# Nanobody substitutions against a Steinernema glutaredoxin domain-containing protein

The target, a glutaredoxin domain-containing protein from Steinernema: MQIFNRFVLGFCLVGSVFARPVKTPESTEDVARDIARDIETHKVMLYSKTYCPFSKAMKALLENYDIKDMKVVELDLEEKMHDMQDYLETLSGIHTVPQLFVKGKFVGNFEETEVKEDTGELQKILRDATAI

The starting nanobody, numbered sequentially along the chain: EVQLQASGGGLVQAGGSLRLSCAASRSVSSMLMVGWYRQAPGKQRELVASIIGRRFTFYPDSVKGRFAISRDNAENTVYLQMNSLKPEDTAVYYCNTAPSDFQEFWGQGTQVTVSS

None of these binders has been made or tested, so all structures and outcomes are computed predictions.

## I52L

Is the I52L variant worse at binding the target than the starting design, our baseline?

Prediction: Yes, it is worse. The binder's Ile52, in CDR2, rests against the target's Pro53, Phe54 and Phe110. With leucine, no reliable binding arrangement emerges. Leucine branches farther from the backbone, a shape that may fit this hydrophobic patch poorly.

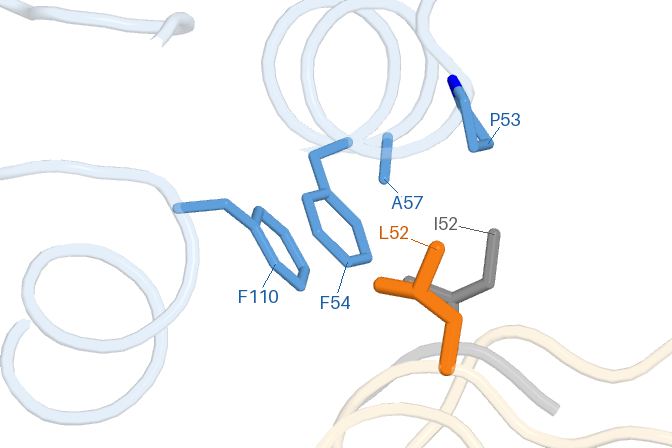
I52L near the target's Pro53, Phe54 and Phe110, with the old side chain gray, the new one orange and target residues blue. Here and below, any dashes link polar atoms that lie close in one sampled model; only those that persist from model to model count as bonds in the text.

## E104W

Would the E104W variant bind the target more weakly than the baseline, or more strongly?

Prediction: More weakly, most likely. Glu104 in CDR3 lies against the target's Asn5 and Arg6, whereas the tryptophan variant has no convincing placement. A bulky ring may suit these polar neighbors less than an acid does.

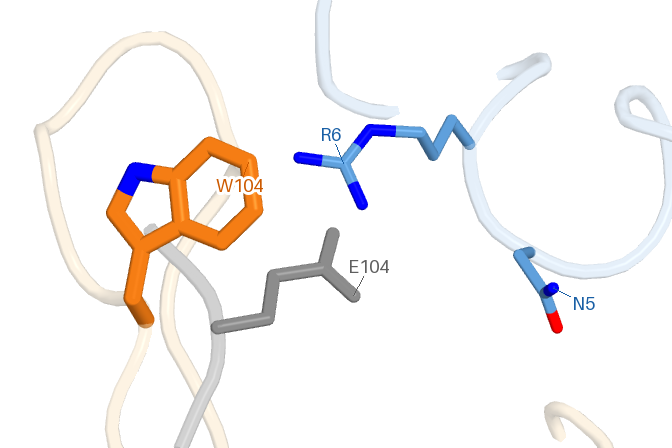
E104W with the target's Asn5 and Arg6.

## S50D

Does S50D affect how the binder binds the target?

Prediction: It seems to: binding weakens. Ser50 in CDR2 has no lasting hold on the target, and aspartate leaves the complex uncertain. Lost contacts cannot explain this, though a charge may be awkward to bury here.

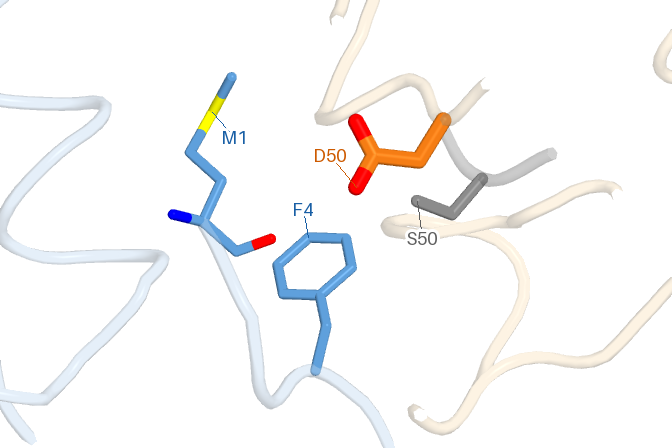
S50D with the target's Met1 and Phe4.

## G53K

Is the G53K variant worse at binding than the baseline?

Prediction: No, it is about equivalent. Gly53 in CDR2 only grazes the target's Phe110 and Glu114, while lysine forms a salt bridge with Glu114. The binder shifts, bringing its Leu47 and Ser50 against the target, but its Arg54 loses a backbone hydrogen bond to Glu114. Gains and losses may cancel, and the baseline stands.

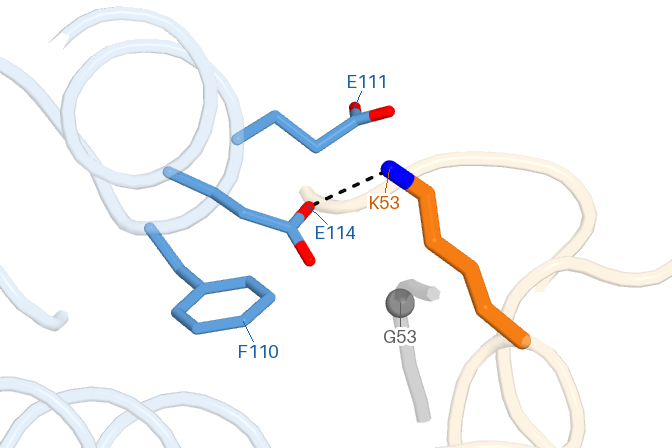
G53K with the target's Phe110, Glu111 and Glu114.

## I52V

Would the I52V variant bind more weakly than the baseline, or more strongly?

Prediction: More strongly, most likely. Valine keeps isoleucine's contacts with the target's Pro53, Phe54 and Phe110 and adds Ala57. As the binder resettles, its Phe58 meets the target's Lys56 and Ala57, and its Tyr37 meets Val8. Unlike leucine, valine is both smaller and still branched next to the backbone, which may allow a closer fit. This variant becomes the baseline.

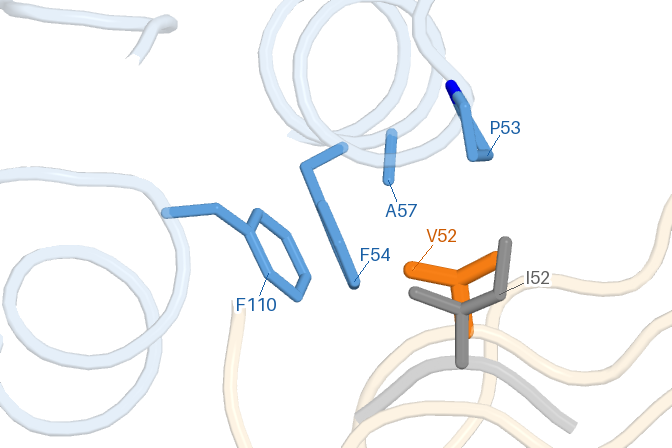
I52V with the target's Pro53, Phe54, Ala57 and Phe110.

## R55Y and F56Y

Do R55Y and F56Y together affect binding?

Prediction: They seem to: binding weakens. In CDR2, Arg55 forms salt bridges with the target's Glu114 and Asp118, and Phe56 covers its Ala57, Ala60, Leu61 and Phe110. Tyr55 gives up the charge pairing to lie on Leu61, Phe110 and Glu114, while Tyr56 touches only the target's Lys56 and Ala57. The binder moves and loses the contacts its Tyr37 and Phe58 gained with I52V. Either tyrosine could be responsible.

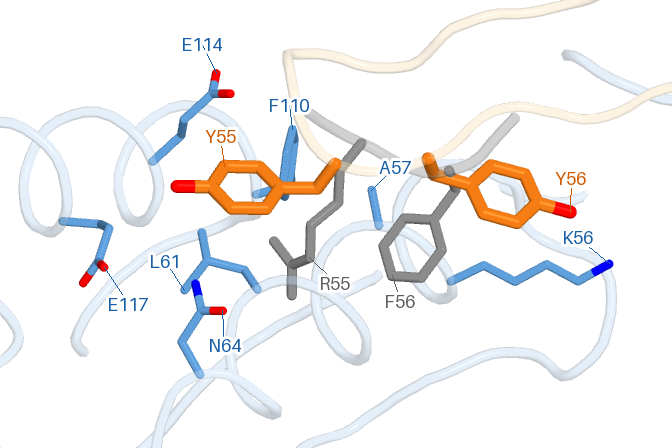
R55Y and F56Y near the target's Lys56, Ala57, Leu61, Phe110 and Glu114, with the old binder overlaid on the new pose.

## R54A and F56D

Is the variant with R54A and F56D worse at binding than the baseline?

Prediction: Yes, much worse. Arg54 in CDR2 makes a backbone hydrogen bond to the target's Glu114 and a salt bridge with Asp118, while Phe56 covers hydrophobic surface. The variant finds no dependable position. Alanine cannot pair with an acid, and aspartate brings charge to a nonpolar patch, so both plausibly hurt.

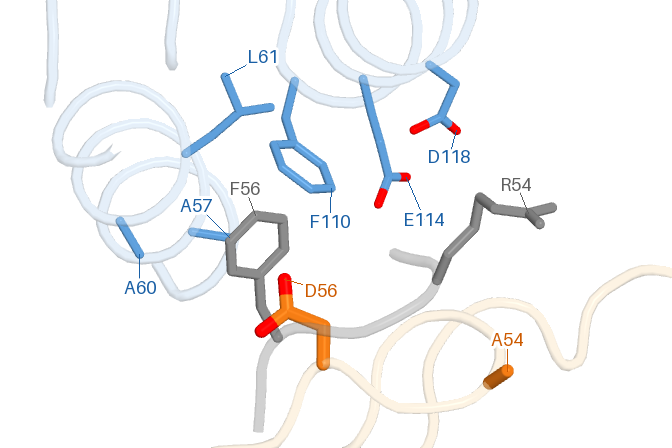
R54A and F56D overlaid on the earlier design's pose, near the target's Ala57, Leu61, Phe110, Glu114 and Asp118.

## M33L and R55E

Would the variant with M33L and R55E bind more weakly than the baseline, or more strongly?

Prediction: Probably neither; they are roughly equal. In CDR1, Leu33 sits on the target's Pro53 and Phe54 just as methionine does. Glu55 abandons arginine's salt bridges with the target's Glu114 and Asp118 and makes no consistent contact. Those bridges appear dispensable, unless the leucine makes up for them. Neither substitution is kept.

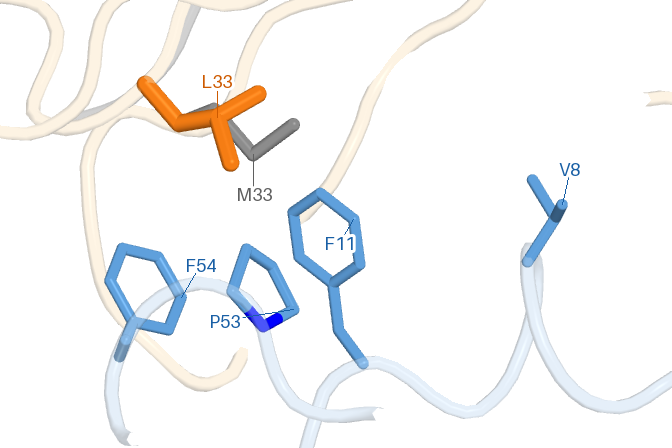
M33L with the target's Val8, Phe11, Pro53 and Phe54.

## F56I

Does F56I affect binding?

Prediction: It seems to: binding weakens. Isoleucine touches the same target residues as phenylalanine: Ala57, Ala60, Leu61 and Phe110. However, the binder shifts, parting its Leu32 from the target's Phe110, its Tyr37 from Val8 and its Asp101 from Phe54. The cost may lie in these other contacts.

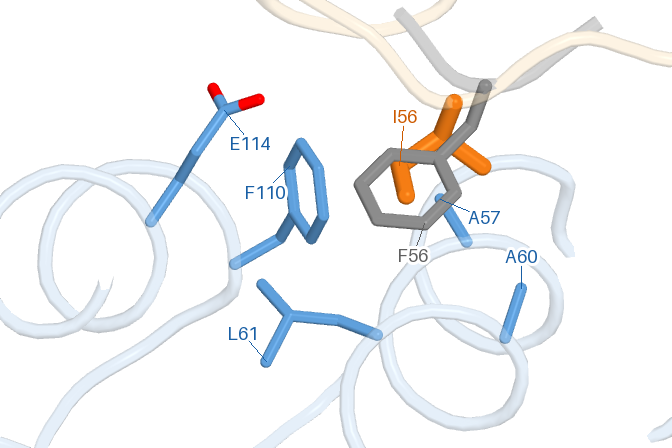
F56I with the target's Ala57, Ala60, Leu61 and Phe110.

## R54K and D101E

Is the variant with R54K and D101E worse at binding than the baseline?

Prediction: No, it is better. Lys54 preserves arginine's interactions with the target's Glu114 and Asp118. In CDR3, Asp101 touches the target's Phe54 and hydrogen-bonds to Thr96 and Asn109. The longer Glu101 gives up Thr96, which the binder's Phe102 now touches, but packs against Phe54, Asn109 and Phe110 and hydrogen-bonds to Asn109 and the backbone of Phe110 and Glu111.

These bonds may outweigh the nearby like charge of the target's Glu111, although this variant cannot separate the two substitutions. Both join the baseline.

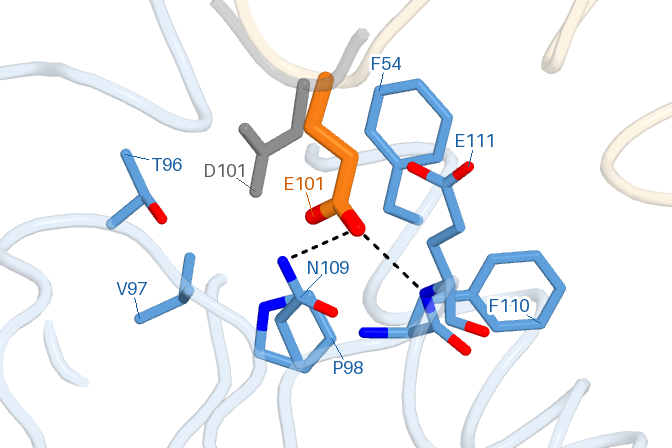
D101E with the target's Phe54, Thr96, Asn109, Phe110 and Glu111.

## S100F

Would the S100F variant bind more weakly than the baseline, or more strongly?

Prediction: Much more weakly, most likely. Ser100 in CDR3 just brushes the target's Leu9 and Phe54, and phenylalanine finds no stable partner. The binder is displaced, its Leu32 leaving the target's Phe110 and its Met33 and Tyr37 leaving Val8. The large ring may disturb the loop while offering nothing in return.

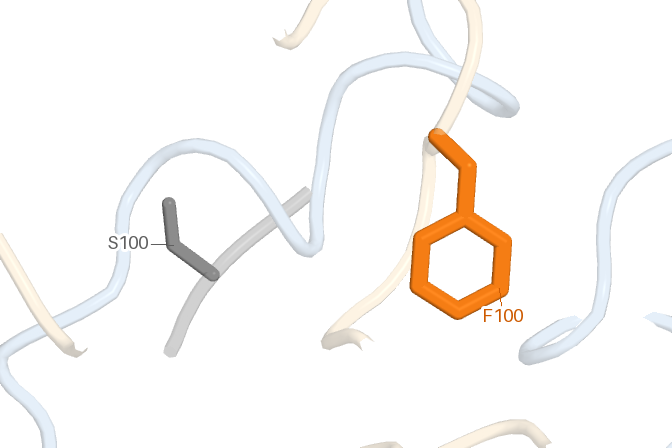
S100F, with the old binder overlaid on the new pose and no target residue close enough to draw.

## F56I and F58L

Do F56I and F58L together affect binding?

Prediction: They seem to: binding improves. Ile56 again takes over phenylalanine's contacts with the target's Ala57, Ala60, Leu61 and Phe110. Nearby in CDR2, Phe58 touches the target's Lys56 and Ala57, whereas Leu58 touches Lys56 and Pro53. The binder's Phe102 gains the target's Ile94, while its Met33, Tyr37 and Trp106 release Val8.

F56I alone is unfavorable in the earlier baseline, so its effect may depend on Leu58, on the intervening R54K and D101E, or on both. The pair is carried forward.

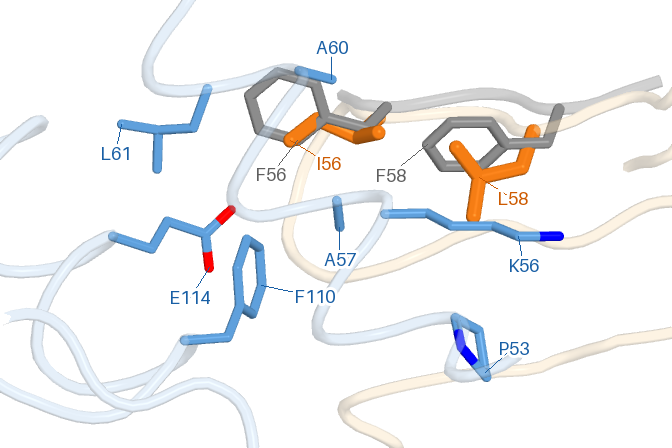
F56I and F58L with the target's Pro53, Lys56, Ala57, Ala60, Leu61 and Phe110.

## I56L and E101G

Is the variant with I56L and E101G worse at binding than the baseline?

Prediction: Yes, far worse. No trustworthy complex forms. Glycine has no side chain to replace Glu101's hydrogen bonds to the target's Asn109, Phe110 and Glu111, and leucine reshapes Ile56's contact with the patch around the target's Ala57. The lost bonds are a likely cause, but leucine may contribute.

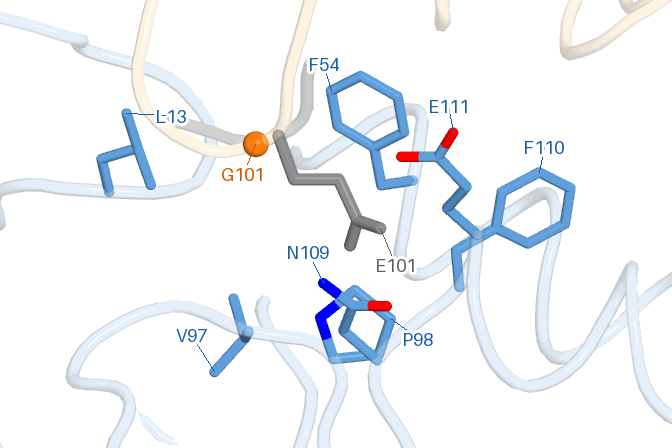
E101G overlaid on the earlier design's pose, near the target's Phe54, Asn109, Phe110 and Glu111.

## E101T

Would the E101T variant bind more weakly than the baseline, or more strongly?

Prediction: Far more weakly, most likely. Of glutamate's target partners, threonine retains only Phe54, and the hydrogen bonds vanish. The binder's Phe102 also loses the target's Ile94, although its Glu104 picks up Val8. This lone substitution shows that position 101 matters, probably because threonine is too short to reach the target's backbone.

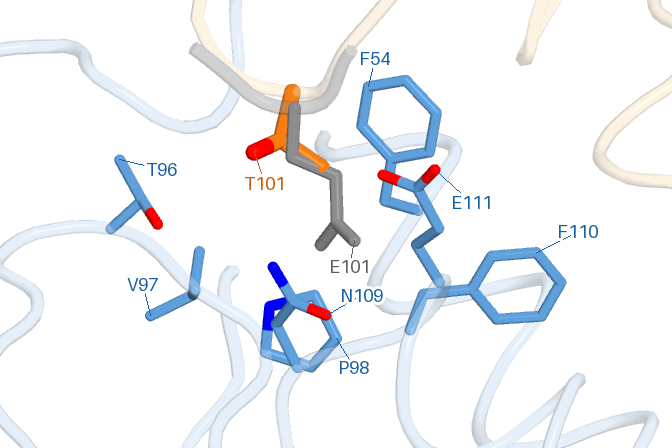
E101T with the target's Phe54, Asn109, Phe110 and Glu111.

## G53N and I56M

Do G53N and I56M together affect binding?

Prediction: They seem to: binding weakens sharply. Asn53 hydrogen-bonds to the target's Glu114, which glycine hardly meets. Met56 keeps isoleucine's contacts with the target's Ala57 and Phe110 but loses Ala60 and Leu61. The binder shifts, gaining contacts through its Leu47 and Tyr37, while its Leu32 leaves Phe110 and its Lys54 loses the backbone hydrogen bond to Glu114.

That bond also breaks with G53K, so a side chain at 53 may compete for Glu114. G53K alone is about neutral, however, so methionine may share the blame.

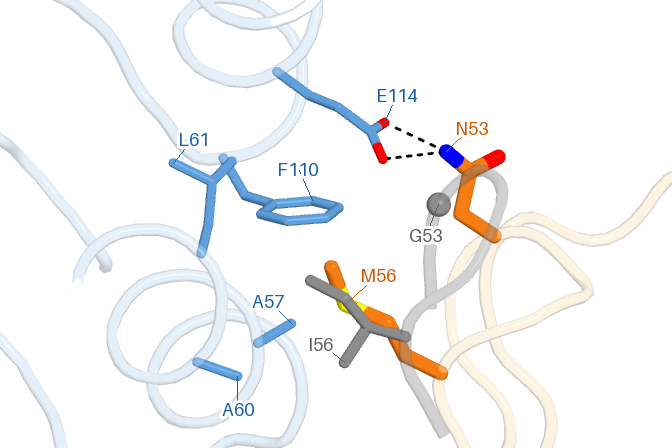
G53N and I56M with the target's Ala57, Ala60, Leu61, Phe110 and Glu114.

## E101D and E104N

Is the variant with E101D and E104N worse at binding than the baseline?

Prediction: Yes, much worse. Asp101 keeps glutamate's charge but touches only the target's Phe54, and the binder's Phe102 again loses Ile94. Glu104 rests on the target's Phe11 in this baseline, whereas Asn104 only skims Val8 and Phe11. The resemblance to E101T suggests that reach matters at 101, though E104N may add to the loss.

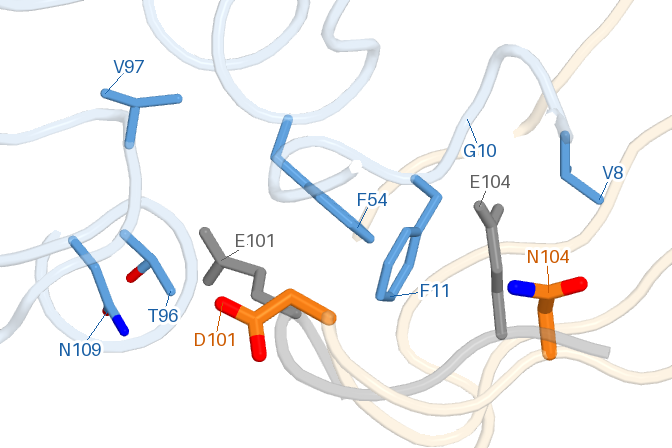
E101D and E104N with the target's Val8, Phe11, Phe54 and Asn109.

## What does this target want from a binder?

The best design carries I52V, R54K, F56I, F58L and D101E. It has a confidently modelled interface and is predicted to bind far better than the start.

Its sequence: EVQLQASGGGLVQAGGSLRLSCAASRSVSSMLMVGWYRQAPGKQRELVASIVGKRITLYPDSVKGRFAISRDNAENTVYLQMNSLKPEDTAVYYCNTAPSEFQEFWGQGTQVTVSS

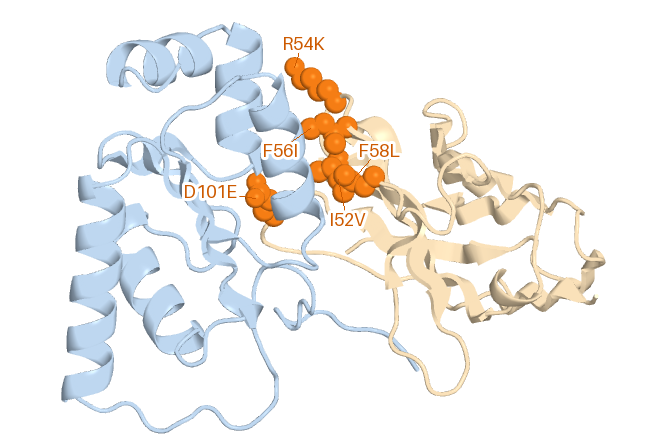
The final complex, with the target pale blue, the binder pale orange and side chains that differ from the start as orange spheres.

The predictions favor compact hydrophobic side chains against the target's helical surface at Pro53, Phe54, Ala57, Ala60, Leu61 and Phe110. The binder covers it with Val52, with Ile56 accompanied by Leu58, and with Leu32 and Met33. At the edges, its Phe102 meets the target's Ile94 and Thr96, and its Tyr37, Arg45, Glu104 and Trp106 gather around Phe11.

Among polar contacts, the predictions favor glutamate at binder position 101, long enough to hydrogen-bond to the target's Asn109 and the backbone of Phe110 and Glu111. A positive residue at binder position 54 complements the target's Asp118, while the charge at 55 appears less important.

They disfavor leucine at binder position 52, aspartate at 50, large aromatic rings at 100 or 104, and shorter side chains at 101. Variants with aspartate, tyrosine, leucine or methionine at 56 also fare poorly, though each carries a second substitution. An added contact is not enough if the binder gives up others to make it.